Student: The target is a phage tail assembly protein from Comamonas: MQTAEQITAGAAPDPSQVNPVELNTVTLQQPIKRGDTTITKVQLRVPLGGALRGIVLPELMHMQADAIMLVLPRITTPTLVKQEVENMHPADLVACGAMITRFLVPDSVMESLQQ

The starting nanobody, numbered sequentially, is: QVKLEESGGGLVQAGGSLRLSCAASERASRIFAMAWFRQAPGAEREFVAVIYWFFGSTYYADSVKGRFTISRDNAKVTVYLQMNNLKREDTAVYFCAVQVNVGFLKKPEYFDYWGQGTQVTVSS

The two are predicted to dock like this:
Amino acid sequence: MQTAEQITAGAAPDPSQVNPVELNTVTLQQPIKRGDTTITKVQLRVPLGGALRGIVLPELMHMQADAIMLVLPRITTPTLVKQEVENMHPADLVACGAMITRFLVPDSVMESLQQ
Amino acid sequence: QVKLEESGGGLVQAGGSLRLSCAASERASRIFAMAWFRQAPGAEREFVAVIYWFFGSTYYADSVKGRFTISRDNAKVTVYLQMNNLKREDTAVYFCAVQVNVGFLKKPEYFDYWGQGTQVTVSS
């Protein structure tokens, strides 16, 4: 990440010079070990209708753990498997859930939930 | 591409109060946290306060607990820092920062966009 001295103020961006910021990522409080490798960060994508099949949407919108754990293998990069999600640190599961709710609800509804 | 516009810094006598504000150019739905960090001359940038945008939870550095209050206005996408009972050691440049990707809330490297900073000077 850029330091505060390097944060660019105010200039019109040139599309050819935009430095991409990763979007929709969760840095894990407890990294997930996968053999010799370690997953320290996951990227979540918007769960389109196929990814929501079999999910009780009110449960997902209210961040119920079972709903979050069912959807995460369908929308994570790297793809998390069921066992990894079931063993996820609770703070990481909550972070993922918060990201998912931002995908599912309009801004006006989200503002009400944040009261 | 989030622009942060800070205001409210200045010179104040010890025991006095200041209120900082920081307006973000991004929609509230894309923000996970907004925070204040500070940097005194010759020191590293240190965590002051953070508000987690989704739940409204607040966290403070031990050195400012009970004296500083972070708050927000969702409609204006603006965070505030009310600083009471100011001390000389509070003198610093105060930076507003925004987290759009979830990460640790008290470490500057996990904040994606930063304001230019506003000077707070506490005189004896």
């Amino acid at each position: 990440m850029q330091t505060a001295e390097q944060i660019t103020a105010g200039a019109a961006p040139d599309p050819s010079q935009v430095n991409p910021v990763e979007l929709n990522t969760v840095t894990l409080q407890q990294p997930i070990k996968r053999g010799d490798t370690t997953i320290t960060k996951v990227q979540l994508r918007v769960p389109l209708g196929g990814a929501l099949r079999g999910i009780v949407l009110p449960e997902l919108m209210h961040m119920q753990a079972d709903a979050i754990m069912l959807v995460l293998p369908r929308i994570t990069t790297p793809t998390l498997v069921k066992q990894e999600v079931e063993n996820m640190h609770p703070a990481d599961l909550v972070a993922c859930g918060a990201m998912i709710t931002r995908f599912l609800v309009p801004d006006s509804v989200m503002e009400s939930l944040q009261q | 591409q989030v622009k942060l516009e800070e205001s409210g810094g200045g010179l104040v006598q010890a025991g006095g109060s200041l209120r900082l504000s920081c307006a973000a150019s991004e929609r509230a739905s894309r923000i996970f946290a907004m925070a204040w960090f500070r940097q005194a001359p010759g020191a590293e940038r240190e965590f002051v306060a953070v508000i987690y945008w989704f739940f409204g939870s607040t966290y403070y550095a031990d050195s400012v607990k009970g004296r500083f209050t972070i708050s927000r206005d969702n409609a204006k996408v603006t965070v505030y820092l009310q600083m009471n009972n100011l001390k000389r050691e509070d003198t610093a440049v105060y930076f507003c920062a925004v987290q759009v990707n979830v990460g640790f809330l008290k470490k500057p490297e996990y904040f994606d966009y930063w304001g230019q900073g506003t000077q707070v000077t506490v005189s004896s």

Tutor: Every structure and outcome here is a model's prediction, not a laboratory measurement.

Student: How do the nanobody edits S to G at position 29, F to Y at 104 and F to Y at 111 look for binding? S29 hydrogen-bonds to target R102 and D107, F104 rests on target Q29, and F111 has no steady partner.

Tutor: Poor; predicted binding deteriorates. No reliable pose emerges, so the cause is unclear.

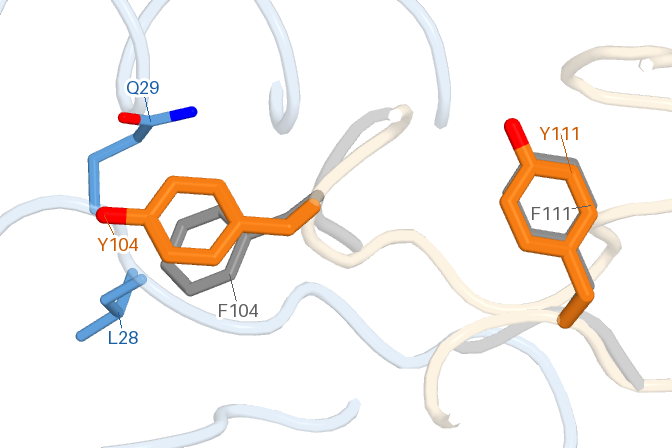
F to Y at 104 and 111, overlaid on the earlier pose near target L28 and Q29, with old side chains gray, new ones orange and target residues blue. These views use one predicted model apiece and draw its polar contacts as dashes; the discussion ignores those that don't recur across predictions.

Student: V to G at position 102 and G to S at 103, in CDR3: gain, loss or wash? V102 pairs backbones with target T25 and T27 and packs against V26; G103 grazes target T27.

Tutor: A large predicted gain, making this the running best. G102 keeps the backbone hydrogen bonds, and S103 still only grazes. The pose shifts: F104 leaves target Q29, and both it and F32 reach target A95. Shedding valine's bulk may let the loop settle against that helix.

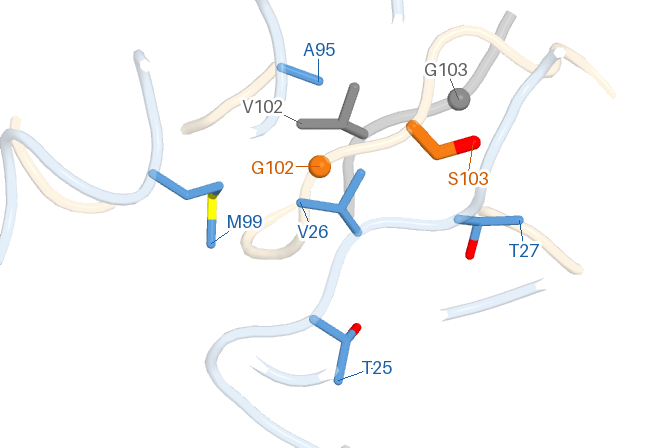
V to G at 102 and G to S at 103, with target T25, V26, T27 and A95.

Student: Does F to L at position 54 with S to F at 103 bind more tightly or loosely? F54, in CDR2, contacts target M63 and M110; S103 brushes target T27.

Tutor: Far more loosely, the model predicts, with no dependable pose. Leucine may cover the methionines less well, or phenylalanine may crowd CDR3.

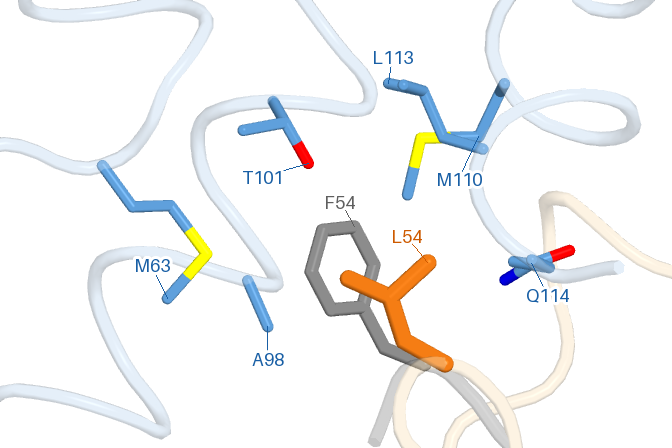
F to L at 54, overlaid on the earlier pose near target M63 and M110.

Student: How do R to N at position 27, N to D at 101 and Y to R at 113 affect the bound state? R27 forms a salt bridge with target D107, N101 hydrogen-bonds to target E22, N24 and T25, and Y113 lies against target V21.

Tutor: The modelled complex is greatly destabilised and has no clear pose. Asparagine lacks arginine's charge, and aspartate cannot donate hydrogen bonds to backbone carbonyls; either could matter.

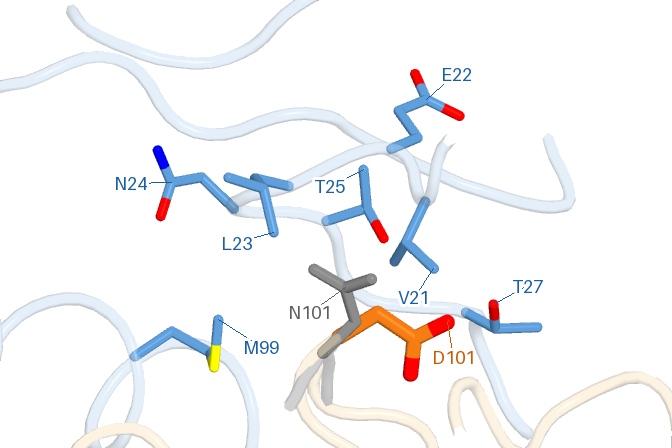
N to D at 101, overlaid on the earlier pose near target E22, N24 and T25.

Student: How about G to S at position 102 and Y to N at 113? G102 pairs with the target's T25–T27 strand, and Y113 covers target V21.

Tutor: Very poor; predicted binding falls sharply, and the placement becomes uncertain. Serine may crowd the strand pairing, while asparagine offers valine little nonpolar surface.

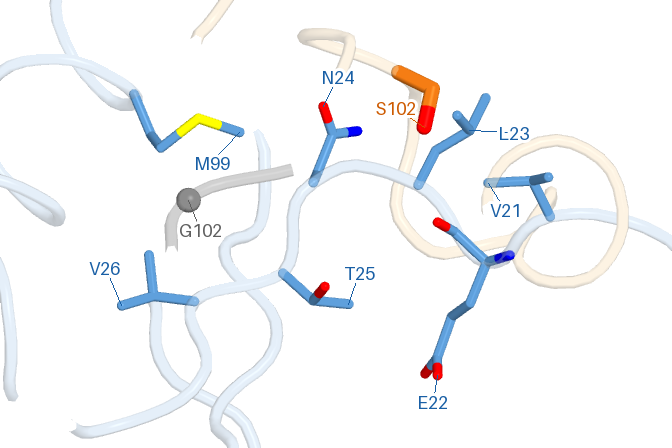
G to S at 102, overlaid on the earlier pose near target T25, V26 and M99.

Student: Gain, loss or wash for R to K at position 30, F to L at 104 and Y to P at 110? R30 has a backbone hydrogen bond with target R102, F104 covers target A91 and A95, and Y110 meets target T27.

Tutor: A large predicted loss, without a trustworthy pose. Two packing rings disappear and proline may distort CDR3, but the effects cannot be separated.

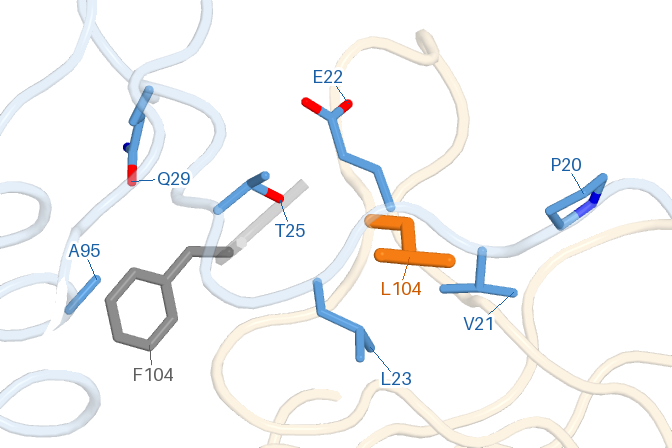
F to L at 104, overlaid on the earlier pose near target Q29 and A95.

Student: Is binding tighter or looser with S to A at position 29 and W to F at 53? S29, in CDR1, hydrogen-bonds to target D107 and Q114 and contacts M110; W53 skims target Q114.

Tutor: Tighter in the prediction, so both edits carry forward. A29 packs against target D107, M110 and E111, while F53 remains peripheral. R27 gains a salt bridge to target E111, and A28 and A29 form backbone hydrogen bonds with it. Alanine may seat CDR1 better on this helix, though neither edit is tested alone.

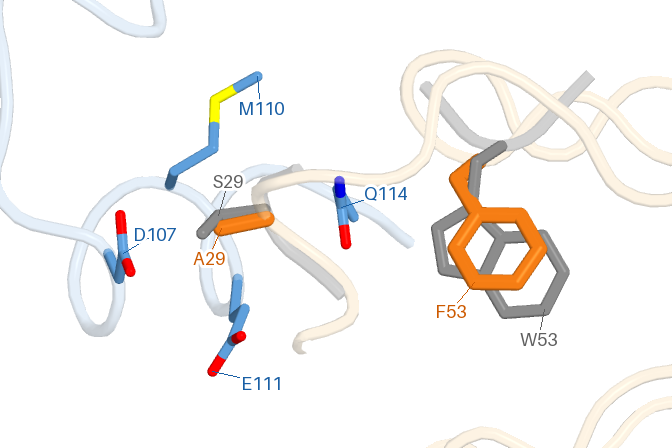
S to A at 29 and W to F at 53, with target D107, M110, E111 and Q114.

Student: What happens to the bound state with F to H at position 53 and Y to K at 110? F53 brushes target Q114, and Y110 rests on target T27.

Tutor: It is predicted to be much less stable, with no convincing pose. Lysine may be a poor substitute for a flat ring against the strand, although histidine could also contribute.

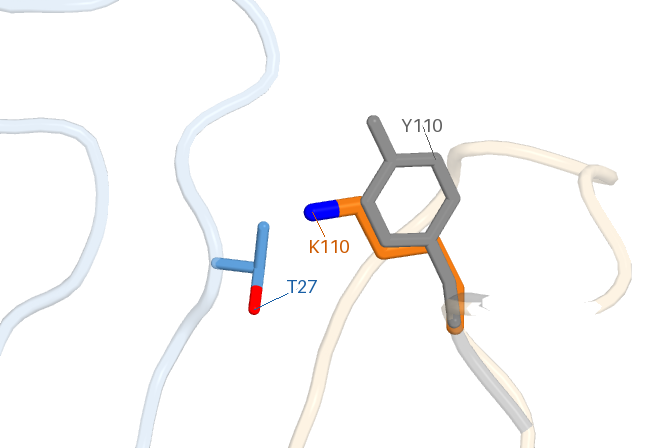
Y to K at 110, overlaid on the earlier pose near target T27.

Student: How do Y to H at position 52 and E to N at 109 look? Neither original residue touches the target consistently.

Tutor: Very poor; predicted binding drops steeply and no pose is reliable. The contacts don't explain it.

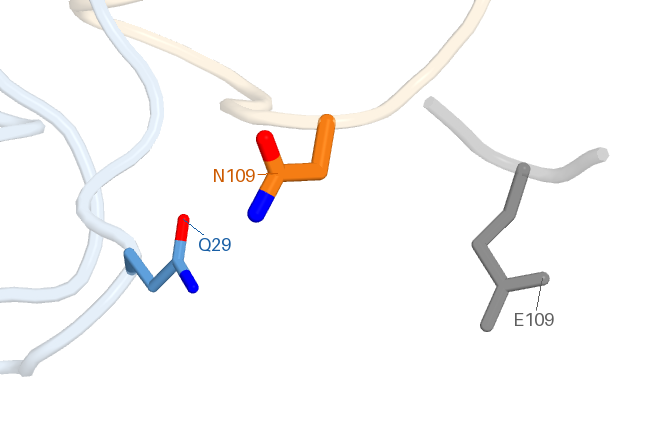
E to N at 109, overlaid on the earlier pose near target Q29.

Student: S to G at position 103, L to G at 105 and E to N at 109: gain, loss or wash? S103 grazes target T27, L105 leans on target Q29, and E109 has no regular partner.

Tutor: A predicted gain, and the new running best. G103 lightly touches target V26, T27 and A95, N109 brushes target T27, and G105 makes no steady contact. F32 adds packing on target M99, perhaps because a more flexible CDR3 fits better. Since N109 is tolerated here, suspicion for the previous variant falls on H52.

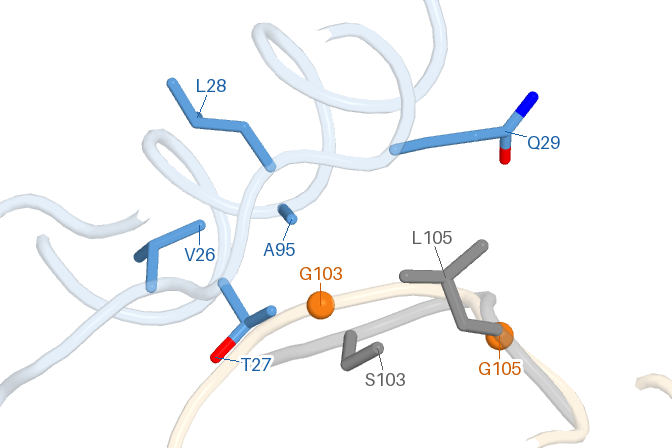
S to G at 103 and L to G at 105, with target V26, T27, Q29 and A95.

Student: Tighter or looser with A to E at position 29 and F to N at 54? A29 nestles against target D107, M110 and E111; F54 covers target M63, A98, T101 and M110.

Tutor: Looser, by prediction. E29 only grazes target R102, N54 only target A98, and A28 loses its hold on target E111 and Q114. Glutamate is probably repelled by the acidic helix, and asparagine seems ill suited to a largely hydrophobic patch.

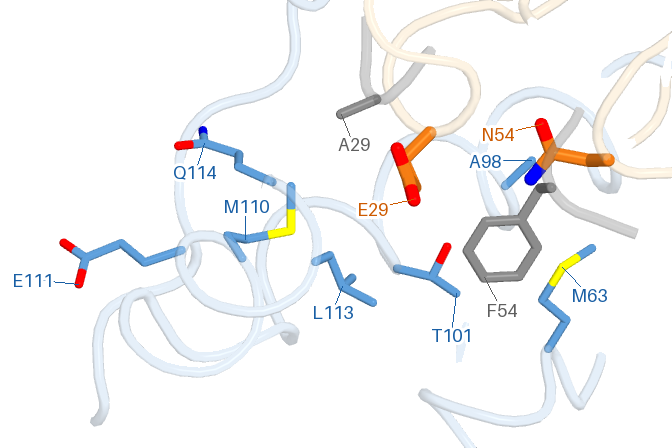
A to E at 29 and F to N at 54, with target M63, A98, M110 and E111.

Student: How would you characterise the bound state with F to L at position 32 and Y to F at 113? F32 sits on target A95 and M99, and Y113 on target V21.

Tutor: Strongly destabilised in the model. F113 keeps its contact, but L32 merely brushes target R102. F54 also loses target A98, and A28 its hydrogen bond to target E111. The likelier cause is leucine falling short of the helix.

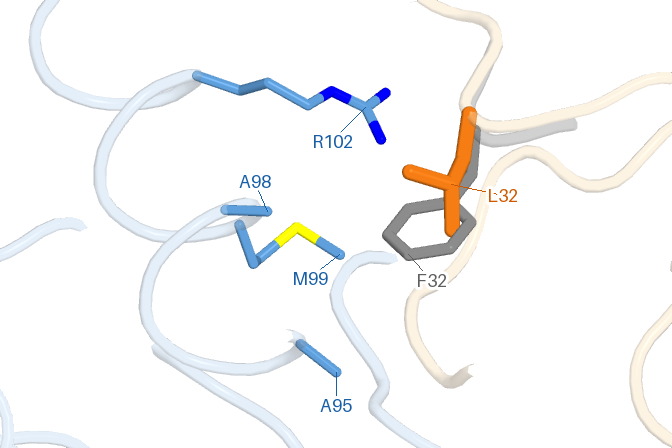
F to L at 32, with target A95, A98, M99 and R102.

Student: How do A to S at position 29, G to V at 102 and Y to D at 110 look? A29 contacts target D107, M110 and E111, G102 pairs with the target strand, and Y110 packs against target T27.

Tutor: Very poor; predicted binding deteriorates badly, leaving no credible pose. Two edits undo parts of earlier gains and the third removes a ring, so all are suspects.

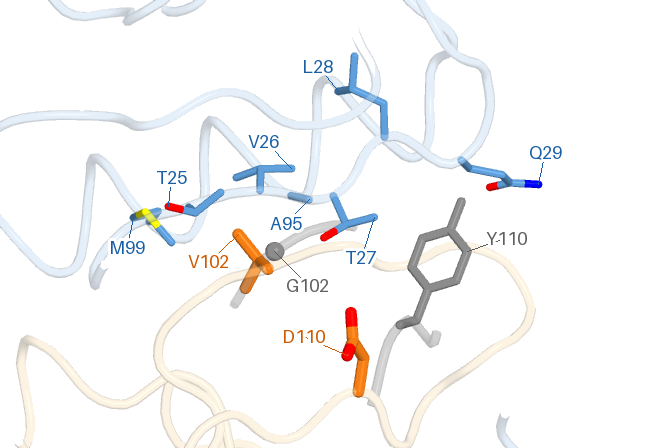
G to V at 102 and Y to D at 110, with target T25, V26 and T27.

Student: Gain, loss or wash for A to K at position 28, F to L at 55 and G to S at 102? A28 has backbone hydrogen bonds with target E111 and Q114, F55 contacts target M63 and V94, and G102 binds the target strand.

Tutor: A heavy predicted loss, with the pose unresolved. Either added side chain may lack room, or leucine may pack less well than phenylalanine.

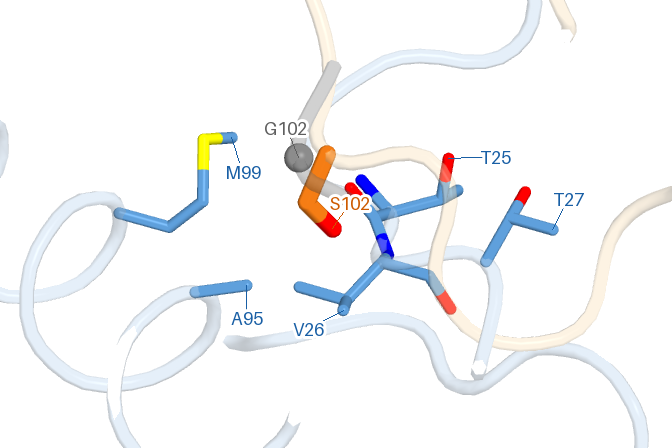
G to S at 102, overlaid on the earlier pose near target T25, V26 and T27.

Student: Tighter or looser with A to P at position 28 and G to A at 102? A28 holds target E111 and Q114; G102 holds target T25 and T27.

Tutor: Much looser, according to the prediction. A102 keeps the backbone bonds and adds packing on target A95 and M99, but the pose shifts. P28 has no steady contact, and R27 loses both salt bridges. Proline, lacking a backbone NH, may dislodge CDR1, or the added methyl may displace the nanobody.

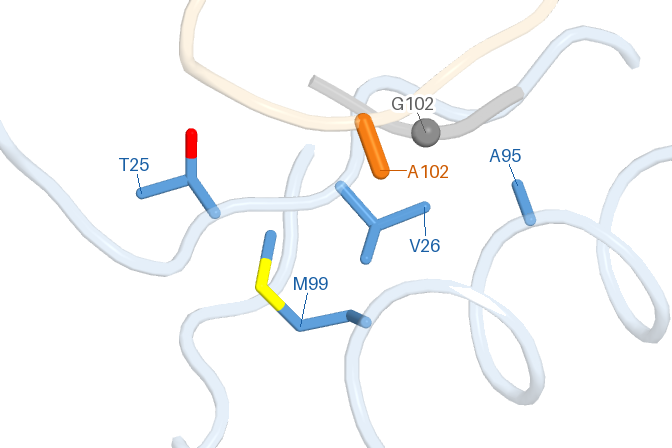
G to A at 102, with target T25, V26, A95 and M99.

Student: What do A to H at position 28, F to W at 32 and V to E at 100 do to the bound state? A28 grips target E111 and Q114, F32 covers target A95 and M99, and V100 has a backbone hydrogen bond with target R102.

Tutor: They are predicted to destabilise it severely. E100 keeps that bond and W32 trades target M99 for A98, but H28 loses contact and R27's salt bridges vanish again. That repeat suggests position 28 matters for seating CDR1.

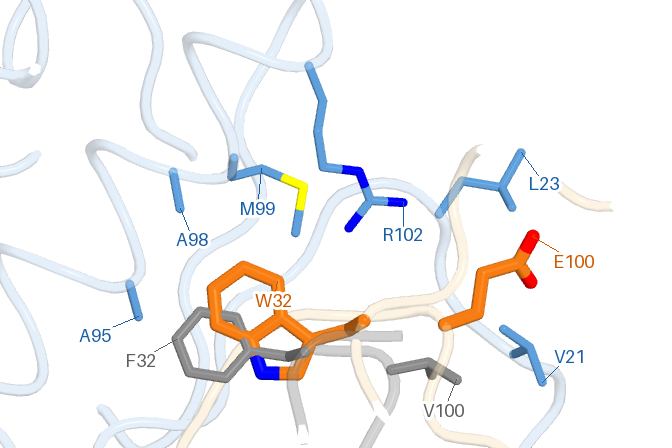
F to W at 32 and V to E at 100, with target A95, A98, M99 and R102.

Student: Which design comes out best overall?

Tutor: The one carrying S to A at position 29, W to F at 53, V to G at 102, L to G at 105 and E to N at 109. It has a confidently modelled interface and is predicted to bind far better than the start: QVKLEESGGGLVQAGGSLRLSCAASERAARIFAMAWFRQAPGAEREFVAVIYFFFGSTYYADSVKGRFTISRDNAKVTVYLQMNNLKREDTAVYFCAVQVNGGFGKKPNYFDYWGQGTQVTVSS

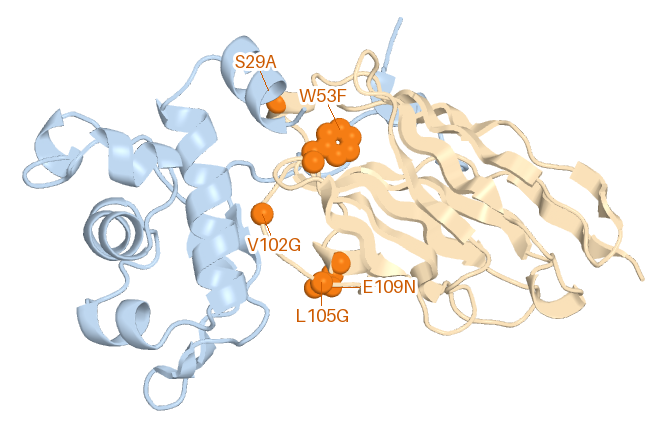
The final complex, with the target pale blue, the nanobody pale orange and side chains differing from the start as orange spheres.

Student: What does this target want from a binder?

Tutor: The predictions favor three features. Along the target's E22–T27 stretch, they favor N101 for side-chain hydrogen bonds and G102 for backbone pairing, flanked by Y110 and Y113. Over the target's hydrophobic surface, including M63, V94, A95, M99 and M110, they favor phenylalanines at nanobody positions 32, 54, 55 and 104. Beside target D107 and E111, they favor positively charged R27 and R30, with small alanines at 28 and 29.

They disfavor a side chain at 102, bulk or proline at 28, acid at 29, and leucine or polar replacements for the packing rings. Because edits always come in groups, these single-position preferences remain inferences.